# Tuning a nanobody against an LCCL domain-containing protein

The target is an LCCL domain-containing protein from Roseibacterium elongatum.

Target sequence: MLAVAGLAAPALADWTASPQSMGLAGQVGQGFPYQCPPTGAVSQVIWGSGHYTSDSAICPAAVHAGRIDVAPGGVVSVVVTGPQTAYGGISRFGVTSNAYGAWDQSYGFR

Starting nanobody binder, numbered sequentially along the chain: QVQLQESGGGLVQAGGSLRLSCAVSGSFFSINSVGWYRQAPGKQREFVASITSGGSTYYRDSVKGRFTISRDNAKNTVYLQMNSLKPEDTAVYYCNAVVTSIGDPGIRGSYWGQGTQVTVSS

The predicted pose of the binder on its target:
Amino acid sequence: MLAVAGLAAPALADWTASPQSMGLAGQVGQGFPYQCPPTGAVSQVIWGSGHYTSDSAICPAAVHAGRIDVAPGGVVSVVVTGPQTAYGGISRFGVTSNAYGAWDQSYGFR
Amino acid sequence: QVQLQESGGGLVQAGGSLRLSCAVSGSFFSINSVGWYRQAPGKQREFVASITSGGSTYYRDSVKGRFTISRDNAKNTVYLQMNSLKPEDTAVYYCNAVVTSIGDPGIRGSYWGQGTQVTVSS
């Protein structure tokens, strides 16, 4: 870590959250806003294109989906969805997502 | 391969405290998140708390203010400090880790421990 103090940077921490880690992945059809702070990290691995696995980090996925840019960040509307049999991997807007087979909890952006 | 070992469960009176531990071992994986879930007889498994690789923490509303999740990176161990325990907290508590292979990010897994029983008597 680049941080010198014993406290983690809030922006880095906020860019690691997923619907699964927030305990919201099972609420299919529910939407919620999520604030992505400026200058976050896109290093977390994500899976999908347009629809992402529930453990994909929201803010990197939001950049990948074209909803925000890393520098300014922004607020996105997340919609929890159900299972998918496949997720496509592709590079978009400087973020590379990975392919995956079946996963039982997903999300997208409104 | 990743292995999870829970410990710290037991019998405690209402109002008491317990500290659960989840020791995560293995090589060639990075840990995306570690979470605690619980399941009482006849009920669905439910989310309790989680901590991400970035240090963000999340809690089920009914445990906020009573439970604290934390991580000791030197020991690869995640803790759940449970204070002000109530009979409705009685359940088997499971640790879950979501991981990604260091060499192939398309390879990942969700791993569960065997569970540890927490019983809160009134």

All structures and binding outcomes here are computed predictions rather than measurements.

## CDR3 and its neighboring loops

The binder's Arg108, in CDR3, forms a salt bridge with target Asp55 and rests against Trp47, Thr53, Tyr100 and Trp103. Is Arg108Lys predicted to strengthen binding?

Result: Yes, greatly, and it becomes the reference. Lys108 keeps the salt bridge and all three aromatic neighbors, while target Trp47 switches its hydrogen bond from the backbone of binder Pro105 to that of Gly106. The slimmer cation may fit better among the rings.

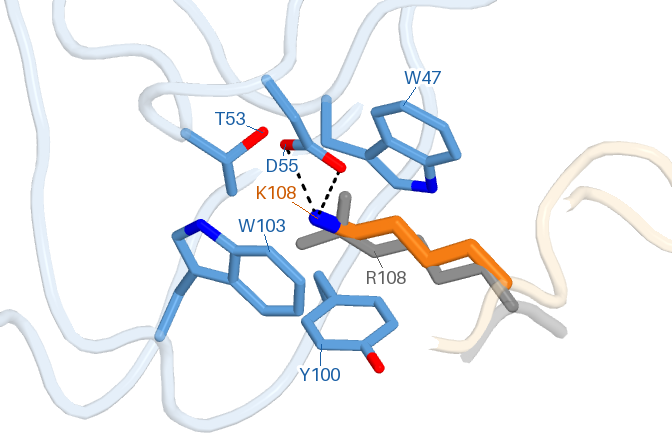
Arg108Lys beside target Trp47, Thr53, Asp55, Tyr100 and Trp103, with the old side chain gray, the new one orange and the target's residues blue. The close-ups each come from a single predicted structure, whose polar contacts are dashed; the discussion ignores those that don't recur across predictions.

Binder Gly55, in CDR2, grazes target Ala13, and Pro105, in CDR3, leans on target Val45. Is Gly55Trp/Pro105Leu a predicted upgrade or downgrade?

Result: A large downgrade. The new tryptophan finds no stable partner, the leucine only brushes Val45, and binder Tyr58 loses a hydrogen bond to target Tyr34. Glycine and proline often shape loops, so either swap could be responsible.

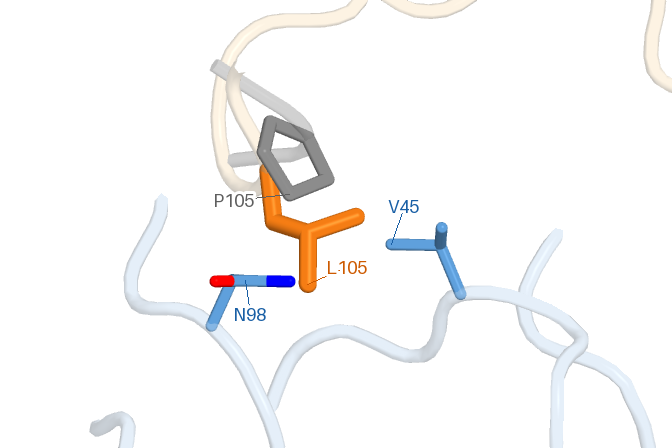
Pro105Leu with target Val45 and Asn98.

In CDR1, the binder's Asn32 lightly touches target Gln44 and Trp47. What is the computed verdict on Asn32Asp?

Result: Detrimental. Asp32 loses even those faint contacts. A short, negative side chain probably sits poorly near the target's own Asp55.

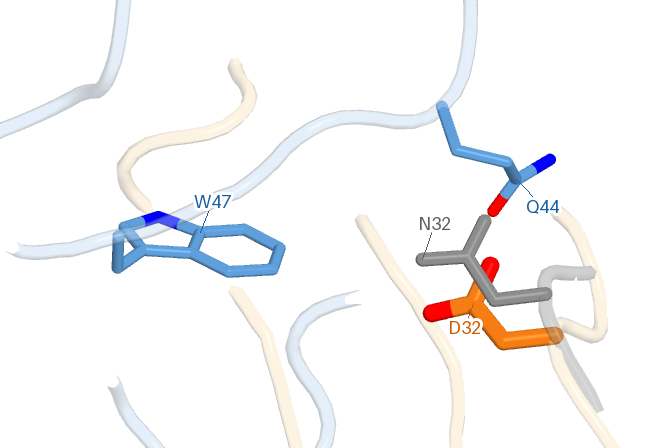
Asn32Asp with target Gln44 and Trp47.

The backbone of binder Gly106, in CDR3, hydrogen-bonds to target Trp47. With Gly106Lys, would predicted binding suffer?

Result: Yes, it would. Lys106 lies against target Asn98, but the bond to Trp47 disappears, as does binder Tyr58's bond to target Tyr34. Glycine may permit a backbone shape that lysine cannot easily adopt.

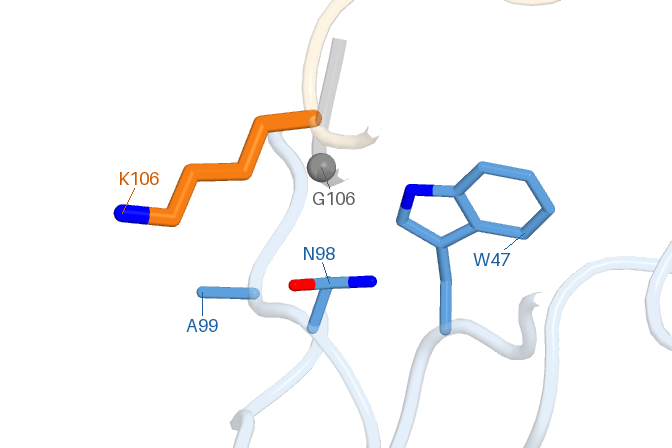
Gly106Lys with target Trp47, Asn98 and Ala99.

## CDR2 at the target's Gln44

The binder's Ser53 makes a hydrogen bond to target Gln44. Does Ser53Thr strengthen binding in the model?

Result: No, binding gets weaker. Threonine keeps a hydroxyl yet loses the bond, merely skimming target Thr16 and Gln44. Its extra methyl may turn that hydroxyl out of position.

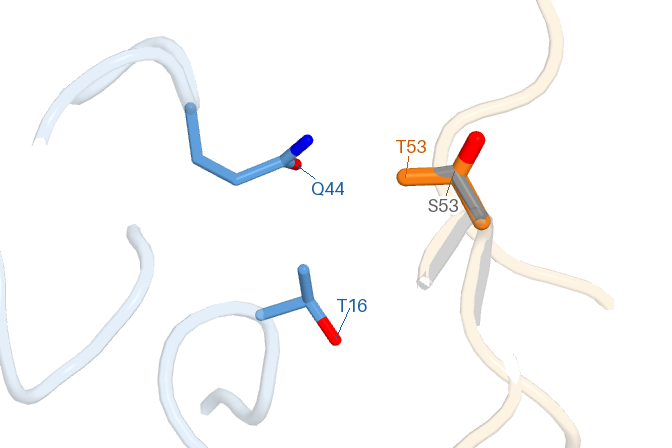
Ser53Thr with target Thr16 and Gln44.

Ser53Leu replaces the same Gln44-bonding serine with a hydrophobic side chain. Is it expected to be an upgrade or a downgrade?

Result: A downgrade. Leucine cannot make the hydrogen bond and hardly meets Gln44, while binder Tyr58 loses contact with target Ser21. The added bulk apparently offers nothing in exchange.

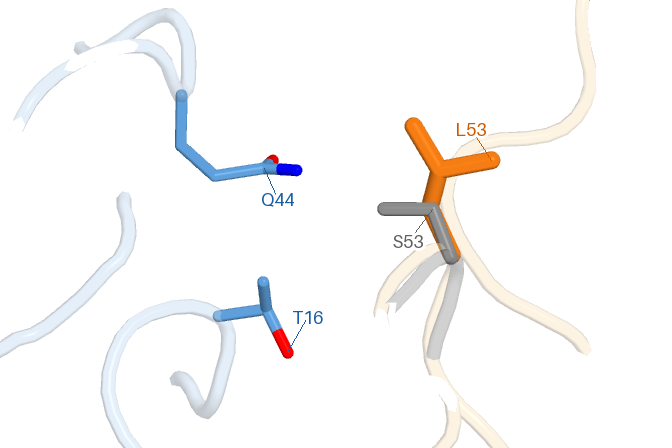
Ser53Leu with target Thr16 and Gln44.

## Around the target's Trp47 and Asp55

The reference's Lys108 pairs with target Asp55 amid Trp47, Tyr100 and Trp103. What is the predicted verdict on Lys108Tyr?

Result: Severely detrimental. The model can no longer place the binder reliably. A ring might seem at home among aromatics, but tyrosine cannot form the salt bridge and may be too bulky.

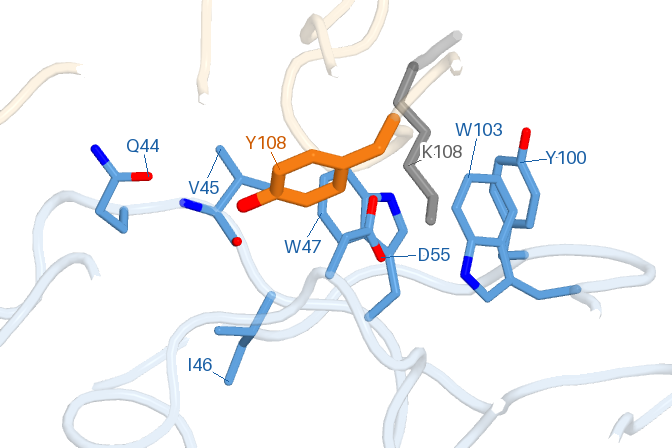
Lys108Tyr laid onto the reference's pose, with target Trp47, Asp55, Tyr100 and Trp103.

Binder Asn32 still makes only glancing contact with target Gln44 and Trp47. With Asn32Lys, would modelled binding suffer?

Result: No, it would improve, and this candidate becomes the reference. Lys32 lies against Trp47 and hydrogen-bonds to Gln44 and the backbone of target Asp55, although binder Val98 loses touch with Asp55. Given how aspartate fared, reach and positive charge both seem useful here.

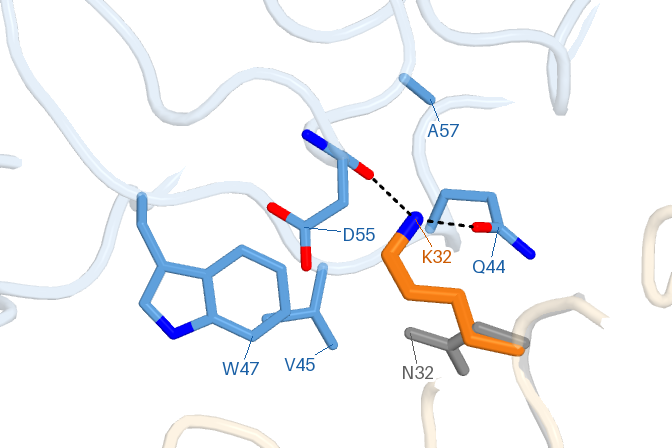
Asn32Lys with target Gln44, Val45, Trp47 and Asp55.

Besides its salt bridge and aromatic contacts, binder Lys108 now hydrogen-bonds to target Thr53. Is Lys108Thr predicted to strengthen binding?

Result: No, binding gets much weaker, and no dependable arrangement emerges. Small threonine and large tyrosine both lack the charge that arginine and lysine share, which suggests the site needs a long cation.

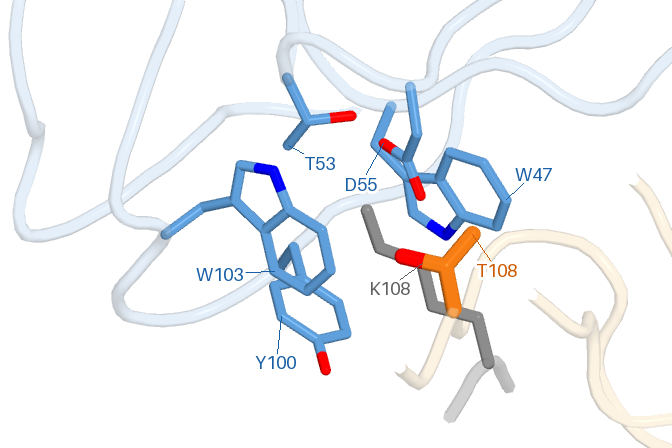
Lys108Thr laid onto the reference's pose, with target Trp47, Thr53, Asp55, Tyr100 and Trp103.

The binder's Thr100, in CDR3, sits against target Trp47. Is Thr100Lys an upgrade or a downgrade for computed binding?

Result: A steep downgrade. Lys100 touches target Val45 instead, and two hydrogen bonds vanish: binder Gly106 to target Trp47, and binder Lys108 to target Thr53. Another long cation near Lys32 and Lys108 may crowd or repel its neighbors.

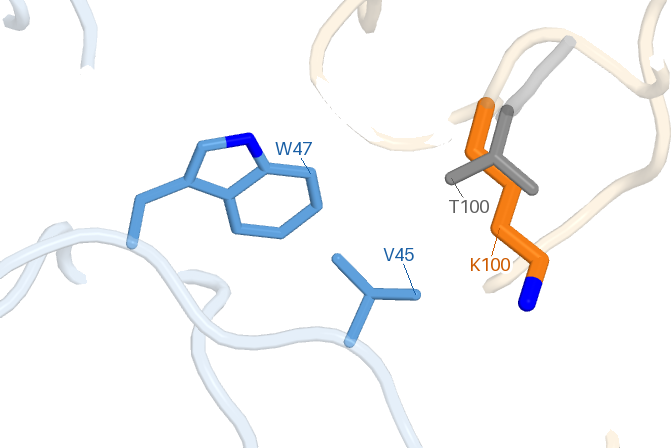
Thr100Lys with target Val45 and Trp47.

## The binder's CDR loops, from the target's Ala13 to Trp103

Binder Ser33, in CDR1, has no consistent partner, while Ser56, in CDR2, contacts target Ala13. What is the model's verdict on Ser33Phe/Ser56Gly?

Result: Beneficial, and both swaps join the reference. Phe33 spans target Gln20, Ser21 and Asp55, while Gly56 just grazes Ala13 and Thr16. Binder Lys32 gains a hydrogen bond to target Val45's backbone, and Tyr58 loses its bond to target Tyr34. The ring plausibly fills unused space, but neither swap is tested alone, so the credit cannot be assigned.

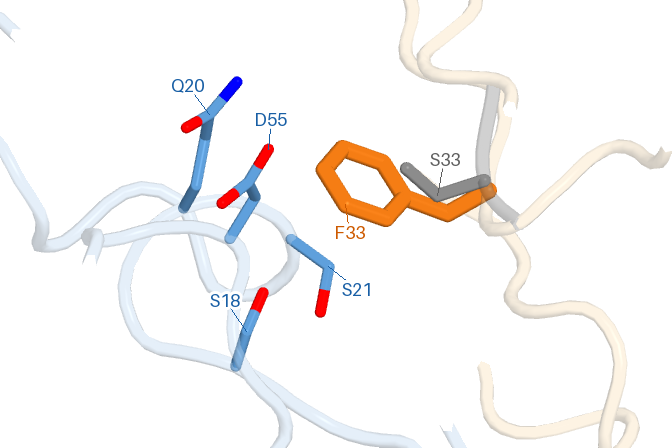
Ser33Phe with target Ser18, Gln20, Ser21 and Asp55.

Binder Ser53 retains its hydrogen bond to target Gln44. With Ser53Gly, would binding be expected to suffer?

Result: Yes, badly. Glycine makes no lasting contact, and the binder shifts on the target. Being small is evidently not enough; the serine hydroxyl probably helps hold the binder in place.

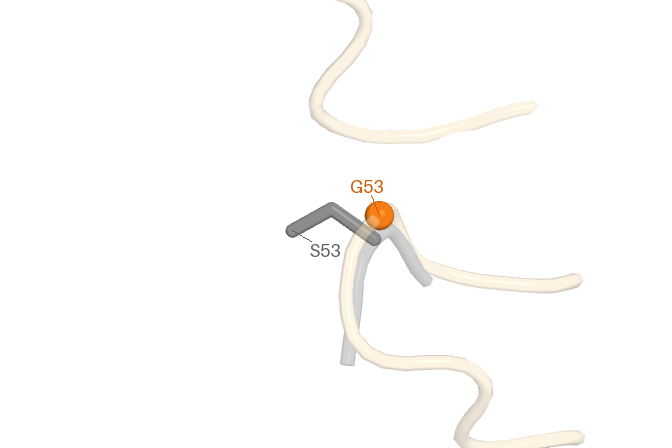
Ser53Gly, with the old binder laid onto the new pose and no target residue close enough to draw.

Ser53Arg puts a long hydrogen-bond donor in place of the serine that meets target Gln44. Does it strengthen predicted binding?

Result: No, binding is far weaker, and the binder's placement becomes uncertain. Taken together, the swaps here suggest a need for a short, unbranched polar side chain at just the right distance.

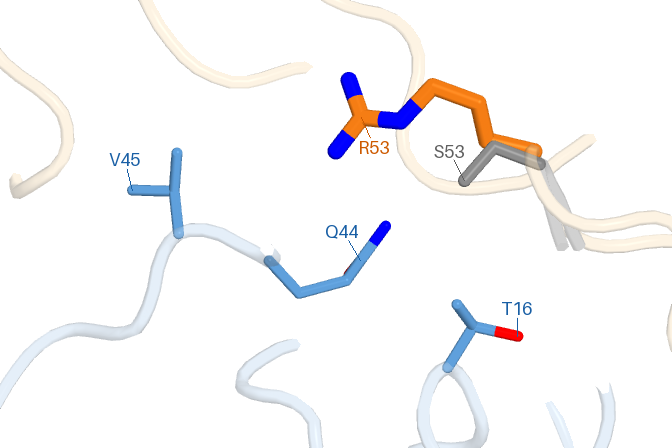
Ser53Arg laid onto the reference's pose, with target Thr16, Gln44 and Val45.

Neither Ser101 nor Ser110, both in the binder's CDR3, touches the target consistently. Is Ser101Asp/Ser110Asn a modelled upgrade or downgrade?

Result: A major downgrade, with no trustworthy binding geometry. The contacts do not explain it. Either swap might disturb the loop that presents Lys108.

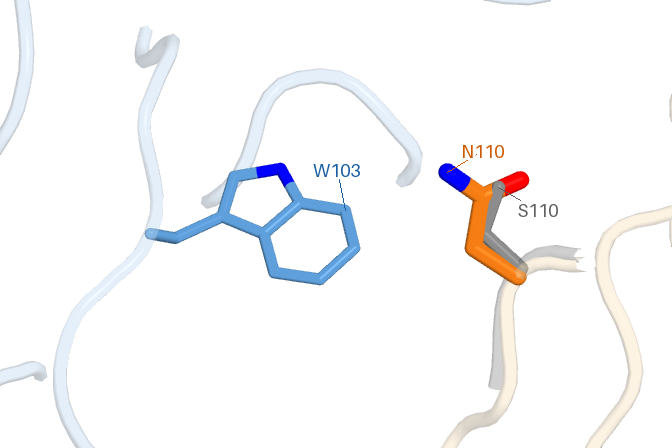
Ser110Asn laid onto the reference's pose, with target Trp103.

The binder's Ser50, in CDR2, hydrogen-bonds to the backbone of target Ser21. What is the predicted verdict on Ser50Gly?

Result: Strongly detrimental. The model finds no convincing way to seat the binder. Removing the hydroxyl probably costs an anchor, and glycine may also loosen the local backbone.

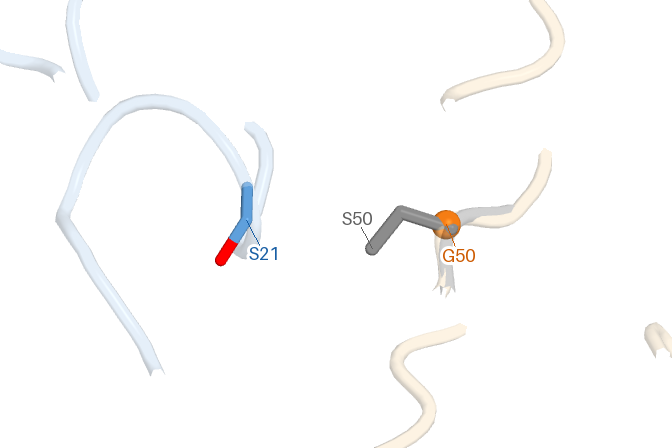
Ser50Gly laid onto the reference's pose, with target Ser21.

Binder Phe33 rests on target Gln20, Ser21 and Asp55. With Phe33Tyr, would computed binding suffer?

Result: Yes, it would. Tyr33 keeps the first two contacts and adds a hydrogen bond to Gln20, but loses Asp55. Accommodating the hydroxyl may pull the ring from a better position, so an extra hydrogen bond is no guarantee of a gain.

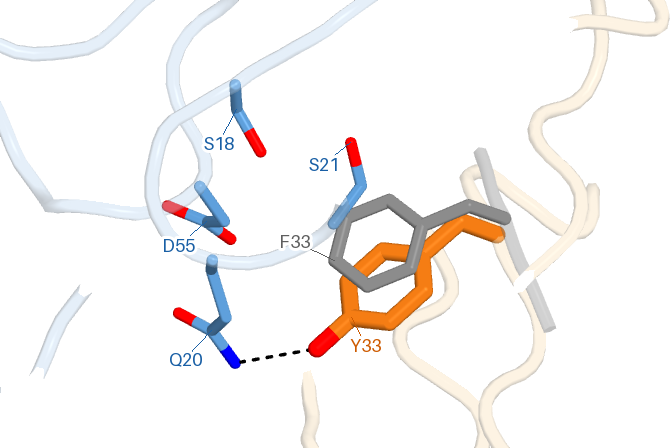
Phe33Tyr with target Ser18, Gln20, Ser21 and Asp55.

Binder Ile107, in CDR3, has no regular contact with the target. Is Ile107Glu predicted to strengthen binding?

Result: No, binding stays about the same, and the reference keeps isoleucine. Glu107 also finds no partner and probably faces solvent. Binder Lys108 gains a backbone hydrogen bond to target Tyr100, while binder Thr100 loses contact with target Trp47.

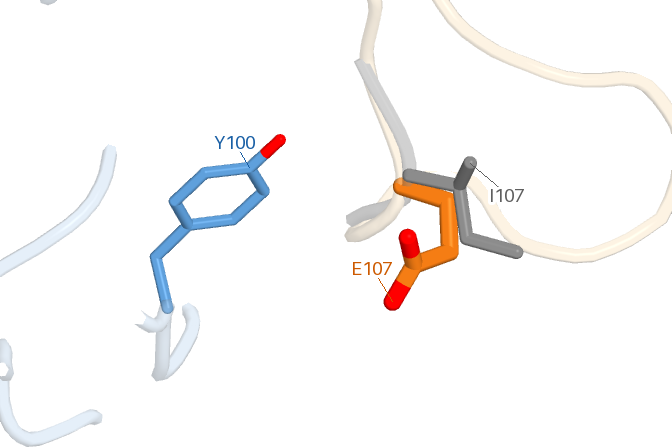
Ile107Glu with target Tyr100.

## The whole interface

The best design carries Asn32Lys/Ser33Phe/Ser56Gly/Arg108Lys. Its interface is modelled with confidence, and it is predicted to bind far better than the starting nanobody.

Its sequence: QVQLQESGGGLVQAGGSLRLSCAVSGSFFSIKFVGWYRQAPGKQREFVASITSGGGTYYRDSVKGRFTISRDNAKNTVYLQMNSLKPEDTAVYYCNAVVTSIGDPGIKGSYWGQGTQVTVSS

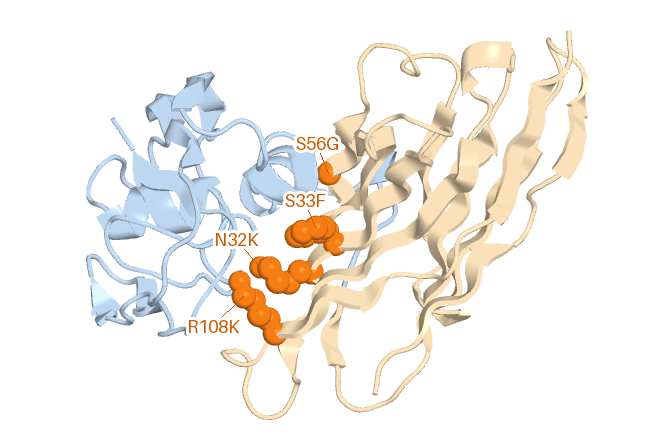
The whole final complex, with the target pale blue, the binder pale orange and the side chains that differ from the start as orange spheres.

The predictions favor a long cation at binder position 108, lysine above arginine, pairing with target Asp55 among Trp47, Tyr100 and Trp103. They favor another lysine at 32, reaching target Gln44, Trp47 and the Val45 backbone. Next door at 33, phenylalanine is preferred to tyrosine over target Gln20, Ser21 and Asp55.

Small residues appear to matter too. The model prefers binder Ser50 and Ser53 for their hydrogen bonds to the target's Ser21 backbone and Gln44, and binder Thr100 and Gly106 against target Trp47. Binder Phe47, Thr52, Tyr58 and Val98 complete the interface, though no candidate varies them.

The predictions argue against removing the charge at 108, placing aspartate at 32, adding lysine at 100 or 106, or replacing the serines at 50 and 53. Even positions without contacts call for care: glutamate is tolerated at 107, but the paired swaps at 101 and 110 are predicted to be very costly.